Changes to a minibinder against a SAM-dependent methyltransferase

The target is a SAM-dependent methyltransferase from Zetaproteobacteria.

Target sequence: MGIPVNEEGDAHQGMHATQRQQMIERHQDSLDYFGYAPQALYWGTHEEQLARFSMLAGIGVRNGDSLLDVGCGFGDLYRWLSSRDLAVDYTGLDISPEILAKGRELNPALGLVQGELFDFDWAPQSFDWVFLSGTLNWDVGEGSAYARRVIRRMFTLCRFGVAFNLLDIRTLDMAGIGEIVAYQPHKVLAFCESLSPGCSLYSDYIEDDFTIYIRREQP

Starting binder sequence: SLTLSELLKKLAKAGEEGSKEIAEEIKKQFKGNQYEKYIKEEVKLVEDLKSMNKEERKKKVDEFFEKMGGKPAFYMRAVAVLLEIDKML

Every structure and every effect on binding described here is a computed prediction, presumably a fair guess, and none has been measured.

1. With the starting binder as the reference, what happens on changing its leucine 83 to tryptophan? The mutant ranks worse. Leu83, in helix 5, lies against the target's Ser30 and Tyr33, and tryptophan keeps both neighbors while reaching Arg26 and Asp29. The large ring may fit poorly against this polar stretch of helix, despite touching more of it. Leucine stays.

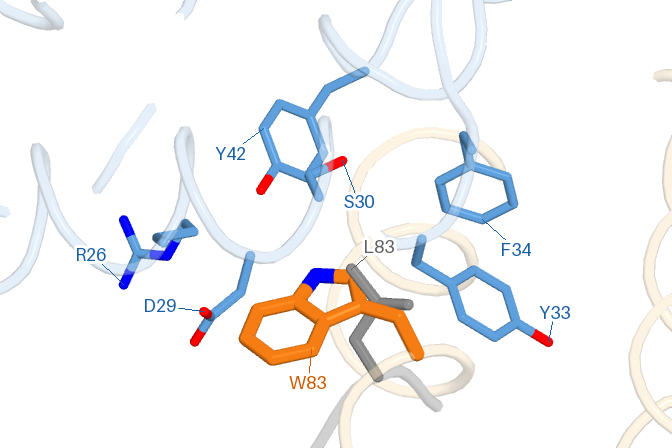
Leucine 83 to tryptophan, with the old side chain in gray, the new one in orange, and target residues including Arg26, Asp29, Ser30 and Tyr33 in blue. These views use one predicted model apiece and draw its polar contacts as dashes; the text goes by what most predictions agree on, which may be fewer bonds.

2. How does the binder respond to changing glutamine 34 to arginine? Its rank is about the same. This loop glutamine hydrogen-bonds to the backbone of the target's Thr171 and Asp173. Arginine stays bonded to both residues, leaves Leu172, and forms salt bridges with the target's Glu207 and Asp208. The cost of taking these charges out of water may cancel their attraction, and the change is not kept.

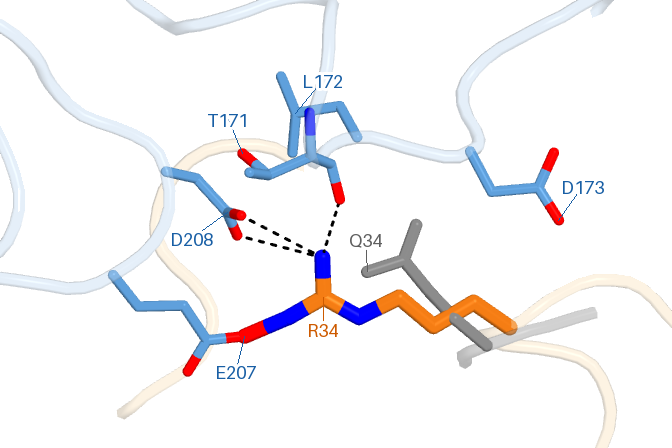
Glutamine 34 to arginine, beside the target's Thr171, Asp173, Glu207 and Asp208.

3. What follows from changing valine 79 to tyrosine in helix 5? The predicted effect is neutral, so valine remains. Val79 touches the target's Phe34 and Tyr42, whereas tyrosine touches Tyr33 and Phe34, trading one aromatic neighbor for another. Elsewhere the binder gains backbone hydrogen bonds at Leu4 and Ser5 but loses hydrogen bonds at Asn33 and Gln34, which may amount to an even exchange.

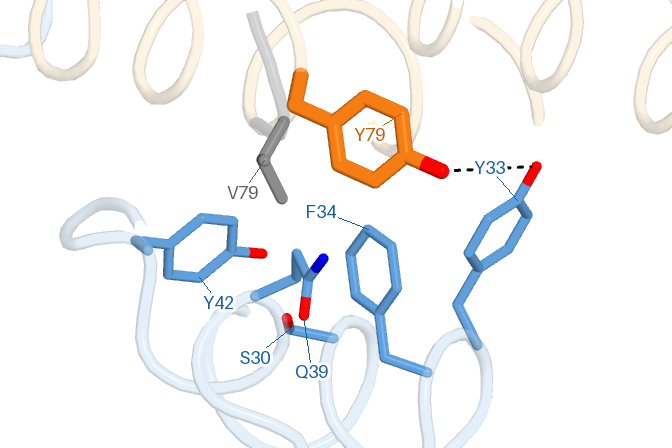
Valine 79 to tyrosine, near the target's Tyr33, Phe34 and Tyr42.

4. Where does changing tyrosine 75 to phenylalanine place the design? It is superior by the score and becomes the reference. In helix 5, Tyr75 lies against the target's Gln39, Tyr42, Trp43 and Gly44, while Phe75 retains only Gln39 in this model, so the local contacts do not explain the gain. Removing the hydroxyl may let the binder settle differently: its Thr3 now meets the target's Gly176, and its Ser5 hydrogen-bonds to the backbone of Ile177.

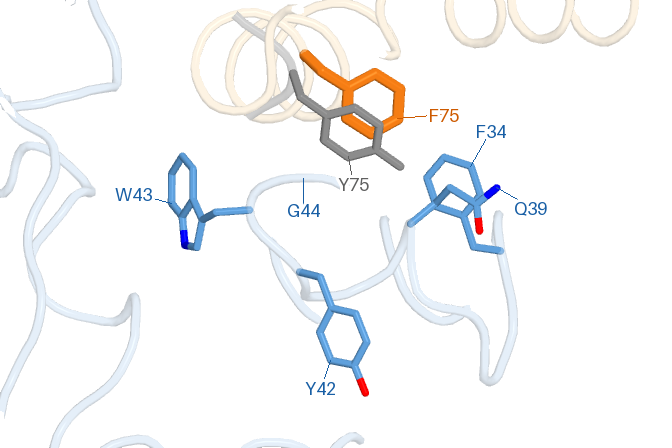
Tyrosine 75 to phenylalanine, with the target's Gln39, Tyr42, Trp43 and Gly44.

5. What is the effect of changing methionine 76 to arginine, the next residue along? The mutant ranks level with the reference. Met76 rests among the target's Tyr42, Trp43 and Trp138. Arginine lies against Leu41 and both tryptophans, and hydrogen-bonds to the backbone of Ala40 and Tyr42. Its long hydrocarbon stem probably stands in for methionine while its charged tip finds polar partners. Methionine is retained.

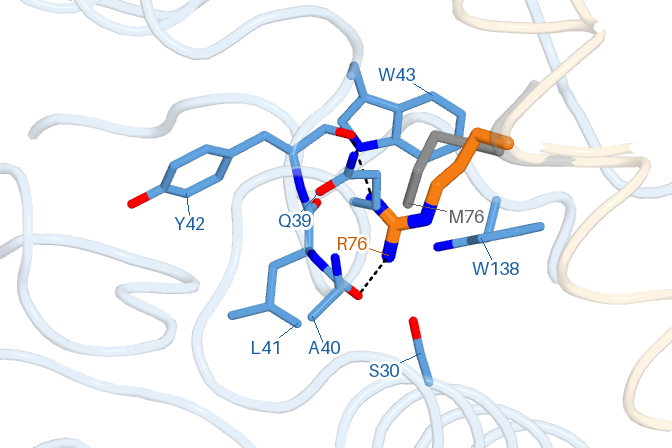
Methionine 76 to arginine, among the target's Ala40, Leu41, Tyr42, Trp43 and Trp138.

6. How does changing phenylalanine 30 to glycine in helix 2 turn out? The predicted effect is strongly negative, and the change is dropped. Phe30 covers the target's Gly176 and Ile177, while glycine makes no lasting contact, and the binder's Thr3, Leu4 and Ser5 lose contacts with the same loop. The missing ring need not be the cause, since glycine is very flexible and may unsettle the helix itself.

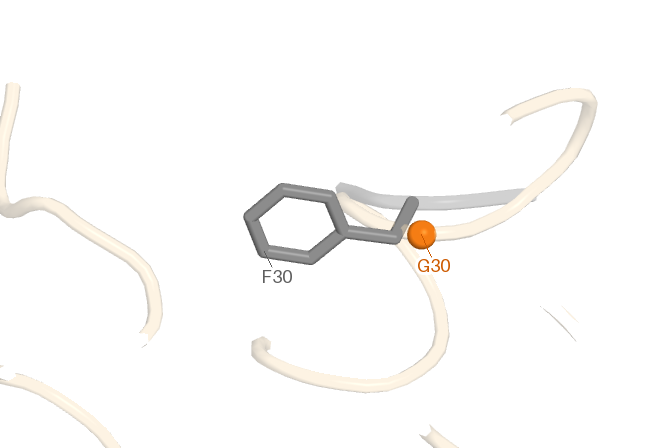
Phenylalanine 30 to glycine, with the old binder laid onto the new pose and no target residue near enough to draw.

7. What about changing isoleucine 39 to arginine in helix 3? This is predicted to impair binding greatly. Ile39 only grazes the target's Ile177, and arginine merely brushes Asp173, Ala175 and Ile177. Yet the binder's Leu4 loses its packing against Ile177, and Ser5 its hydrogen bonds there. Isoleucine probably supports the binder's own fold in a place ill suited to a charge, and it stays.

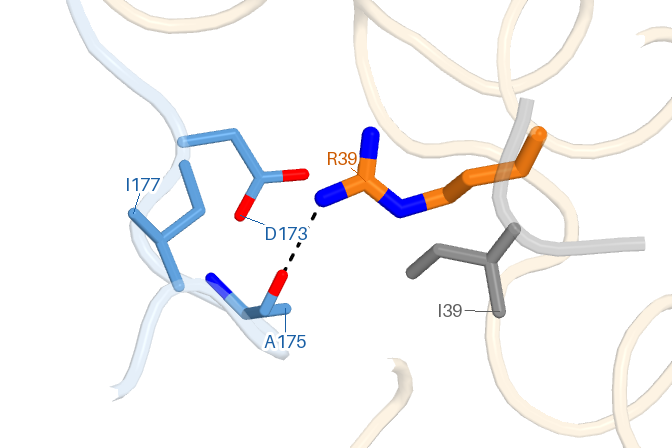
Isoleucine 39 to arginine, near the target's Asp173, Ala175 and Ile177.

8. How does a mutant fare with both phenylalanine 30 to tryptophan and phenylalanine 75 to histidine? It is inferior by the score. Trp30 keeps the target's Gly176 and hydrogen-bonds to the backbone of Ala175, but gives up Ile177, as does the packing of the binder's Leu4. The more polar His75 touches the target's Gly44 in place of Gln39. Either change could be responsible, and neither is carried forward.

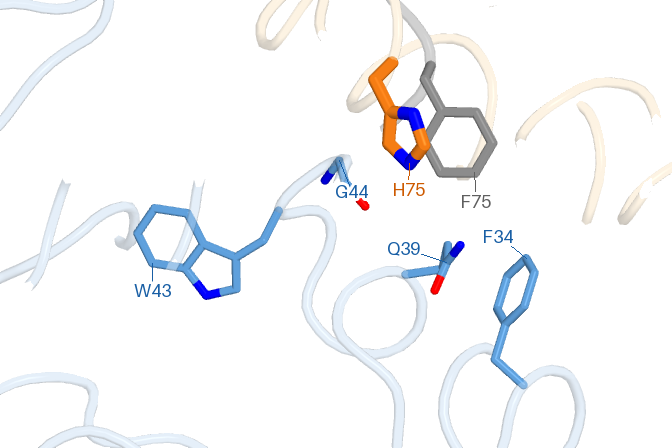
Phenylalanine 75 to histidine, with the target's Phe34, Gln39, Trp43 and Gly44.

9. What comes of changing lysine 58 to valine in helix 4? The predicted effect is negative. Lys58 lies along the target's Tyr33 and hydrogen-bonds to it through the binder's backbone. Valine still touches the ring but loses that bond, and the binder's Thr3 and Leu4 also shed contacts. A short, branched side chain suits a helix less well and may shift this one. The reference keeps lysine.

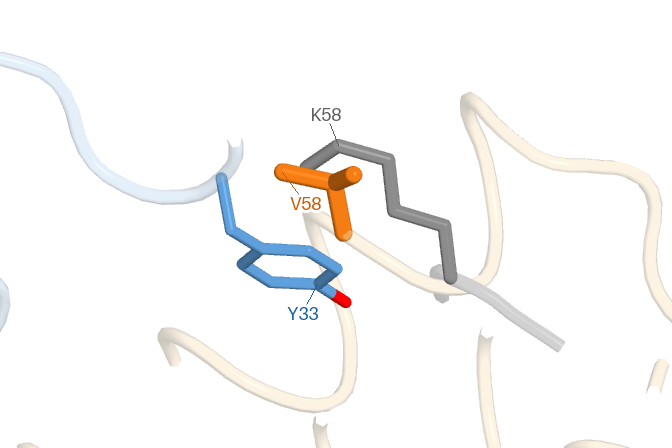
Lysine 58 to valine, next to the target's Tyr33.

10. What results from pairing phenylalanine 75 to tyrosine with arginine 77 to phenylalanine? The rank hardly moves, and the reference stands. Tyr75 meets the target's Tyr42, Trp43 and Gly44 instead of Gln39. Also in helix 5, Phe77 keeps arginine's contacts with the target's Ile177 and Glu179 and exchanges Ile180 for Gly178. Since tyrosine ranks below phenylalanine at position 75, a ring at 77 may be compensating, though it is not tested alone.

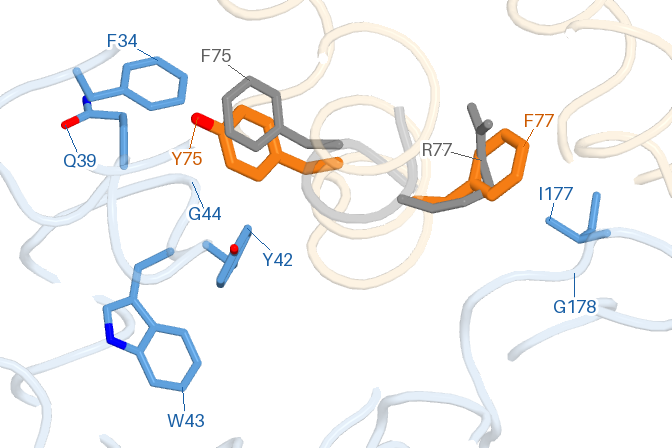
Arginine 77 to phenylalanine and phenylalanine 75 to tyrosine, with the target's Gln39, Tyr42, Trp43, Ile177 and Gly178.

11. In helix 1, what do leucine 4 to valine and serine 5 to asparagine do together? They are predicted to impair binding and are set aside. Leu4 and Ser5 both pair their backbones with the target's Ile177, and Ser5 also touches Glu179. Val4 holds only Gly176, which Asn5 scarcely reaches, and the salt bridge from the binder's Lys9 to Glu179 disappears. The grip on this target loop seems to loosen, although the two changes cannot be judged separately.

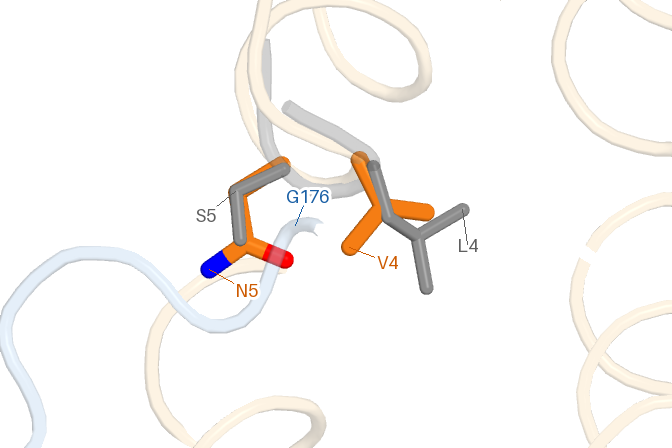
Serine 5 to asparagine and leucine 4 to valine near the target's Gly176, with the old binder laid onto the new pose.

12. How does tyrosine 35 to glutamine combine with arginine 77 to tyrosine? The predicted effect is positive, and both changes enter the reference. The loop residue Tyr35 leans on the target's Leu172, whereas glutamine only skims Leu172, Asp173 and Met174. Tyr77 has the same target neighbors as arginine, namely Ile177, Glu179 and Ile180. A ring may suit those isoleucines better than a charged group does, but the credit belongs to the pair.

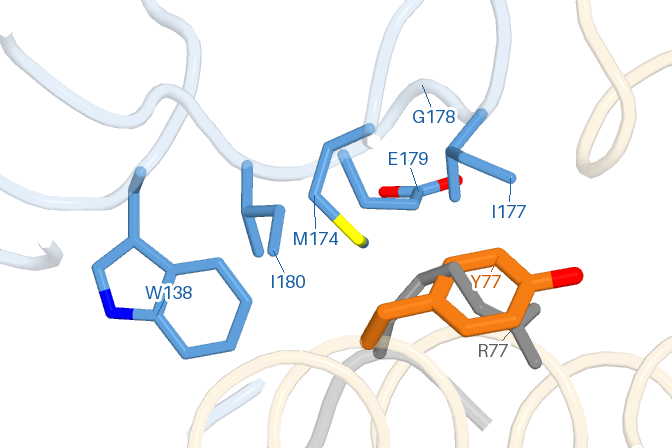
Arginine 77 to tyrosine, among the target's Trp138, Ile177, Glu179 and Ile180.

13. What happens with phenylalanine 75 to isoleucine plus lysine 87 to glutamine? The mutant ranks far worse and is discarded. In the current reference, Phe75 sits against the target's Gln39, Tyr42, Trp43 and Gly44, none of which isoleucine holds steadily. Farther along helix 5, Gln87 replaces lysine's salt bridge to the target's Asp29 with a hydrogen bond. The loss of the flat ring, of the charge pair, or of both may account for the fall.

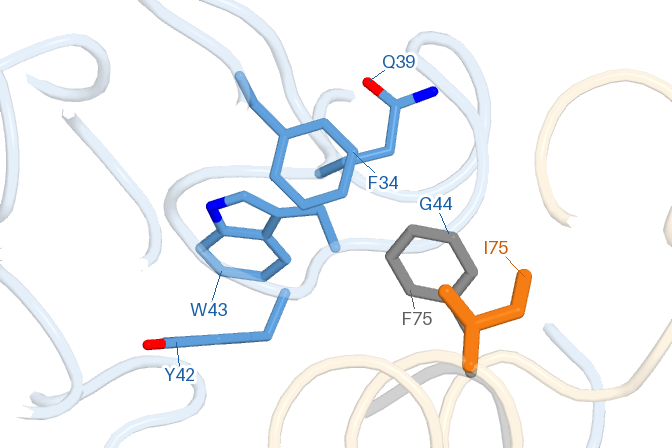
Phenylalanine 75 to isoleucine, with the target's Gln39, Tyr42, Trp43 and Gly44.

14. What does changing valine 61 to methionine do in helix 4? It is predicted to improve binding, and this mutant becomes the reference. Val61 hardly reaches the target's Tyr33, while methionine settles against it, and the binder's Leu83 picks up a contact with Asp29 nearby. The longer, flexible side chain probably fills a gap beside the ring, and methionine's sulfur is generally a good partner for aromatic groups.

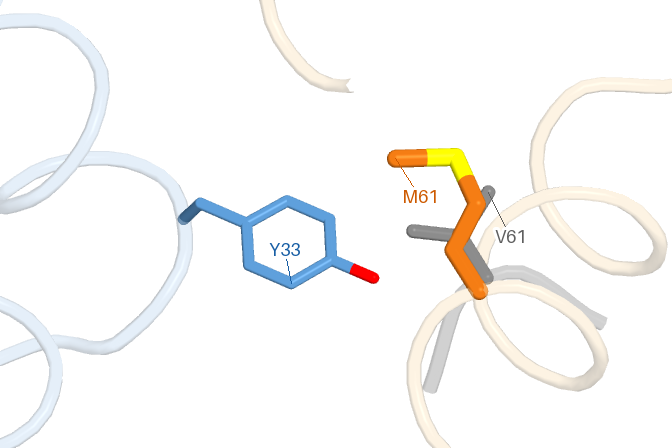
Valine 61 to methionine, next to the target's Tyr33.

15. How does the design rank after changing methionine 76 to phenylalanine? It is equivalent by the score, so methionine stays. Both side chains touch the target's Tyr42, Asn137, Trp138 and Ile180. Together with the arginine mutant, this suggests that the site accepts several large side chains with ample nonpolar surface and has little preference among them.

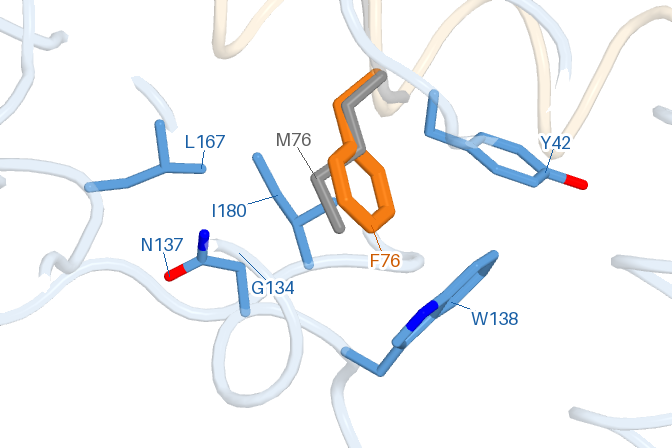
Methionine 76 to phenylalanine, among the target's Tyr42, Asn137, Trp138 and Ile180.

16. What is the joint effect of phenylalanine 30 to serine and glutamine 35 to asparagine? Predicted binding is essentially unchanged, and neither is adopted. Phe30 now touches only the target's Gly176, and Gln35 just brushes Leu172 and Asp173. Neither replacement makes a lasting contact. The ring at 30 thus appears dispensable in this setting. Glycine's penalty may reflect backbone flexibility, or the other changes present here may make the ring less important.

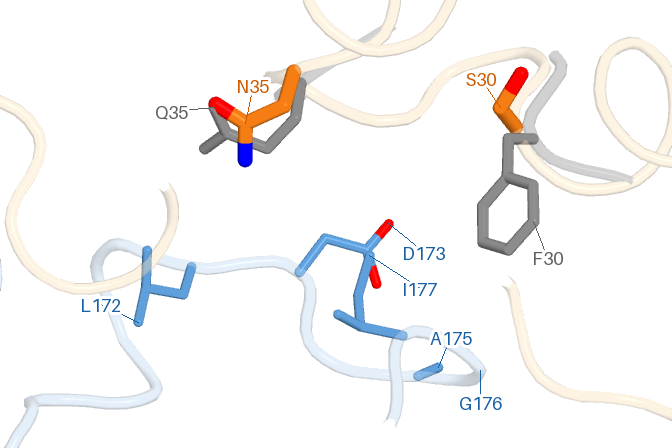
Phenylalanine 30 to serine and glutamine 35 to asparagine, with the target's Leu172, Asp173, Gly176 and Ile177.

17. What follows from changing alanine 80 to proline within helix 5? The mutant ranks about the same, and alanine remains. Ala80 meets the target's Trp138 and Glu179, while proline keeps Trp138 and exchanges Glu179 for Arg26 and Tyr42. Proline usually strains a helix. The new packing may offset that cost, but the contacts do not settle the matter.

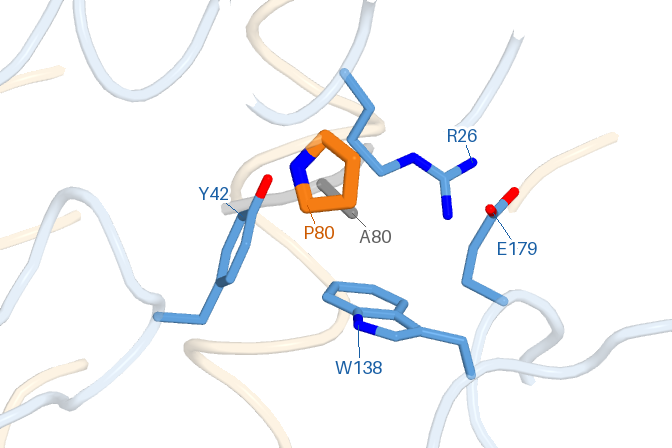
Alanine 80 to proline, near the target's Arg26, Tyr42, Trp138 and Glu179.

The best design overall is mutant 14, which carries tyrosine 35 to glutamine, valine 61 to methionine, tyrosine 75 to phenylalanine and arginine 77 to tyrosine. It ranks far better than the starting binder, and its interface is predicted with confidence.

Final binder sequence: SLTLSELLKKLAKAGEEGSKEIAEEIKKQFKGNQQEKYIKEEVKLVEDLKSMNKEERKKKMDEFFEKMGGKPAFFMYAVAVLLEIDKML

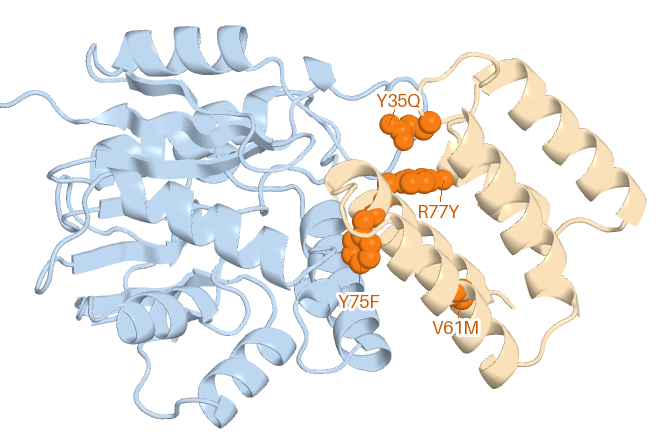
The whole final complex, with the target in pale blue, the binder in pale orange, and side chains that differ from the start as orange spheres.

Against this target, the predictions favor a binder whose helix 5 presents a largely nonpolar face. Phenylalanine is the preferred residue at binder position 75, beside the target's Gln39, Tyr42, Trp43 and Gly44. Position 76 accepts methionine, phenylalanine or arginine against the target's Trp138. An aromatic ring at 77 appears to suit the target's Ile177, though that evidence comes only from paired changes. Valine suffices at 79 and alanine at 80, leucine is favored over tryptophan at 83, and Lys87 supplies a positive charge opposite the target's Asp29.

The predictions also favor close contact with the target's Tyr33, from the binder's long Lys58 and Met61, and with the target loop from Gly176 to Glu179, where the binder's Leu4 and Ser5 make backbone hydrogen bonds and Lys9 makes a salt bridge. In the binder they disfavor glycine at 30, arginine at 39 and valine at 58, along with the pairs Val4 and Asn5, Trp30 and His75, and Ile75 and Gln87. Extra salt bridges from position 34 or hydrogen bonds from position 76 bring no predicted gain.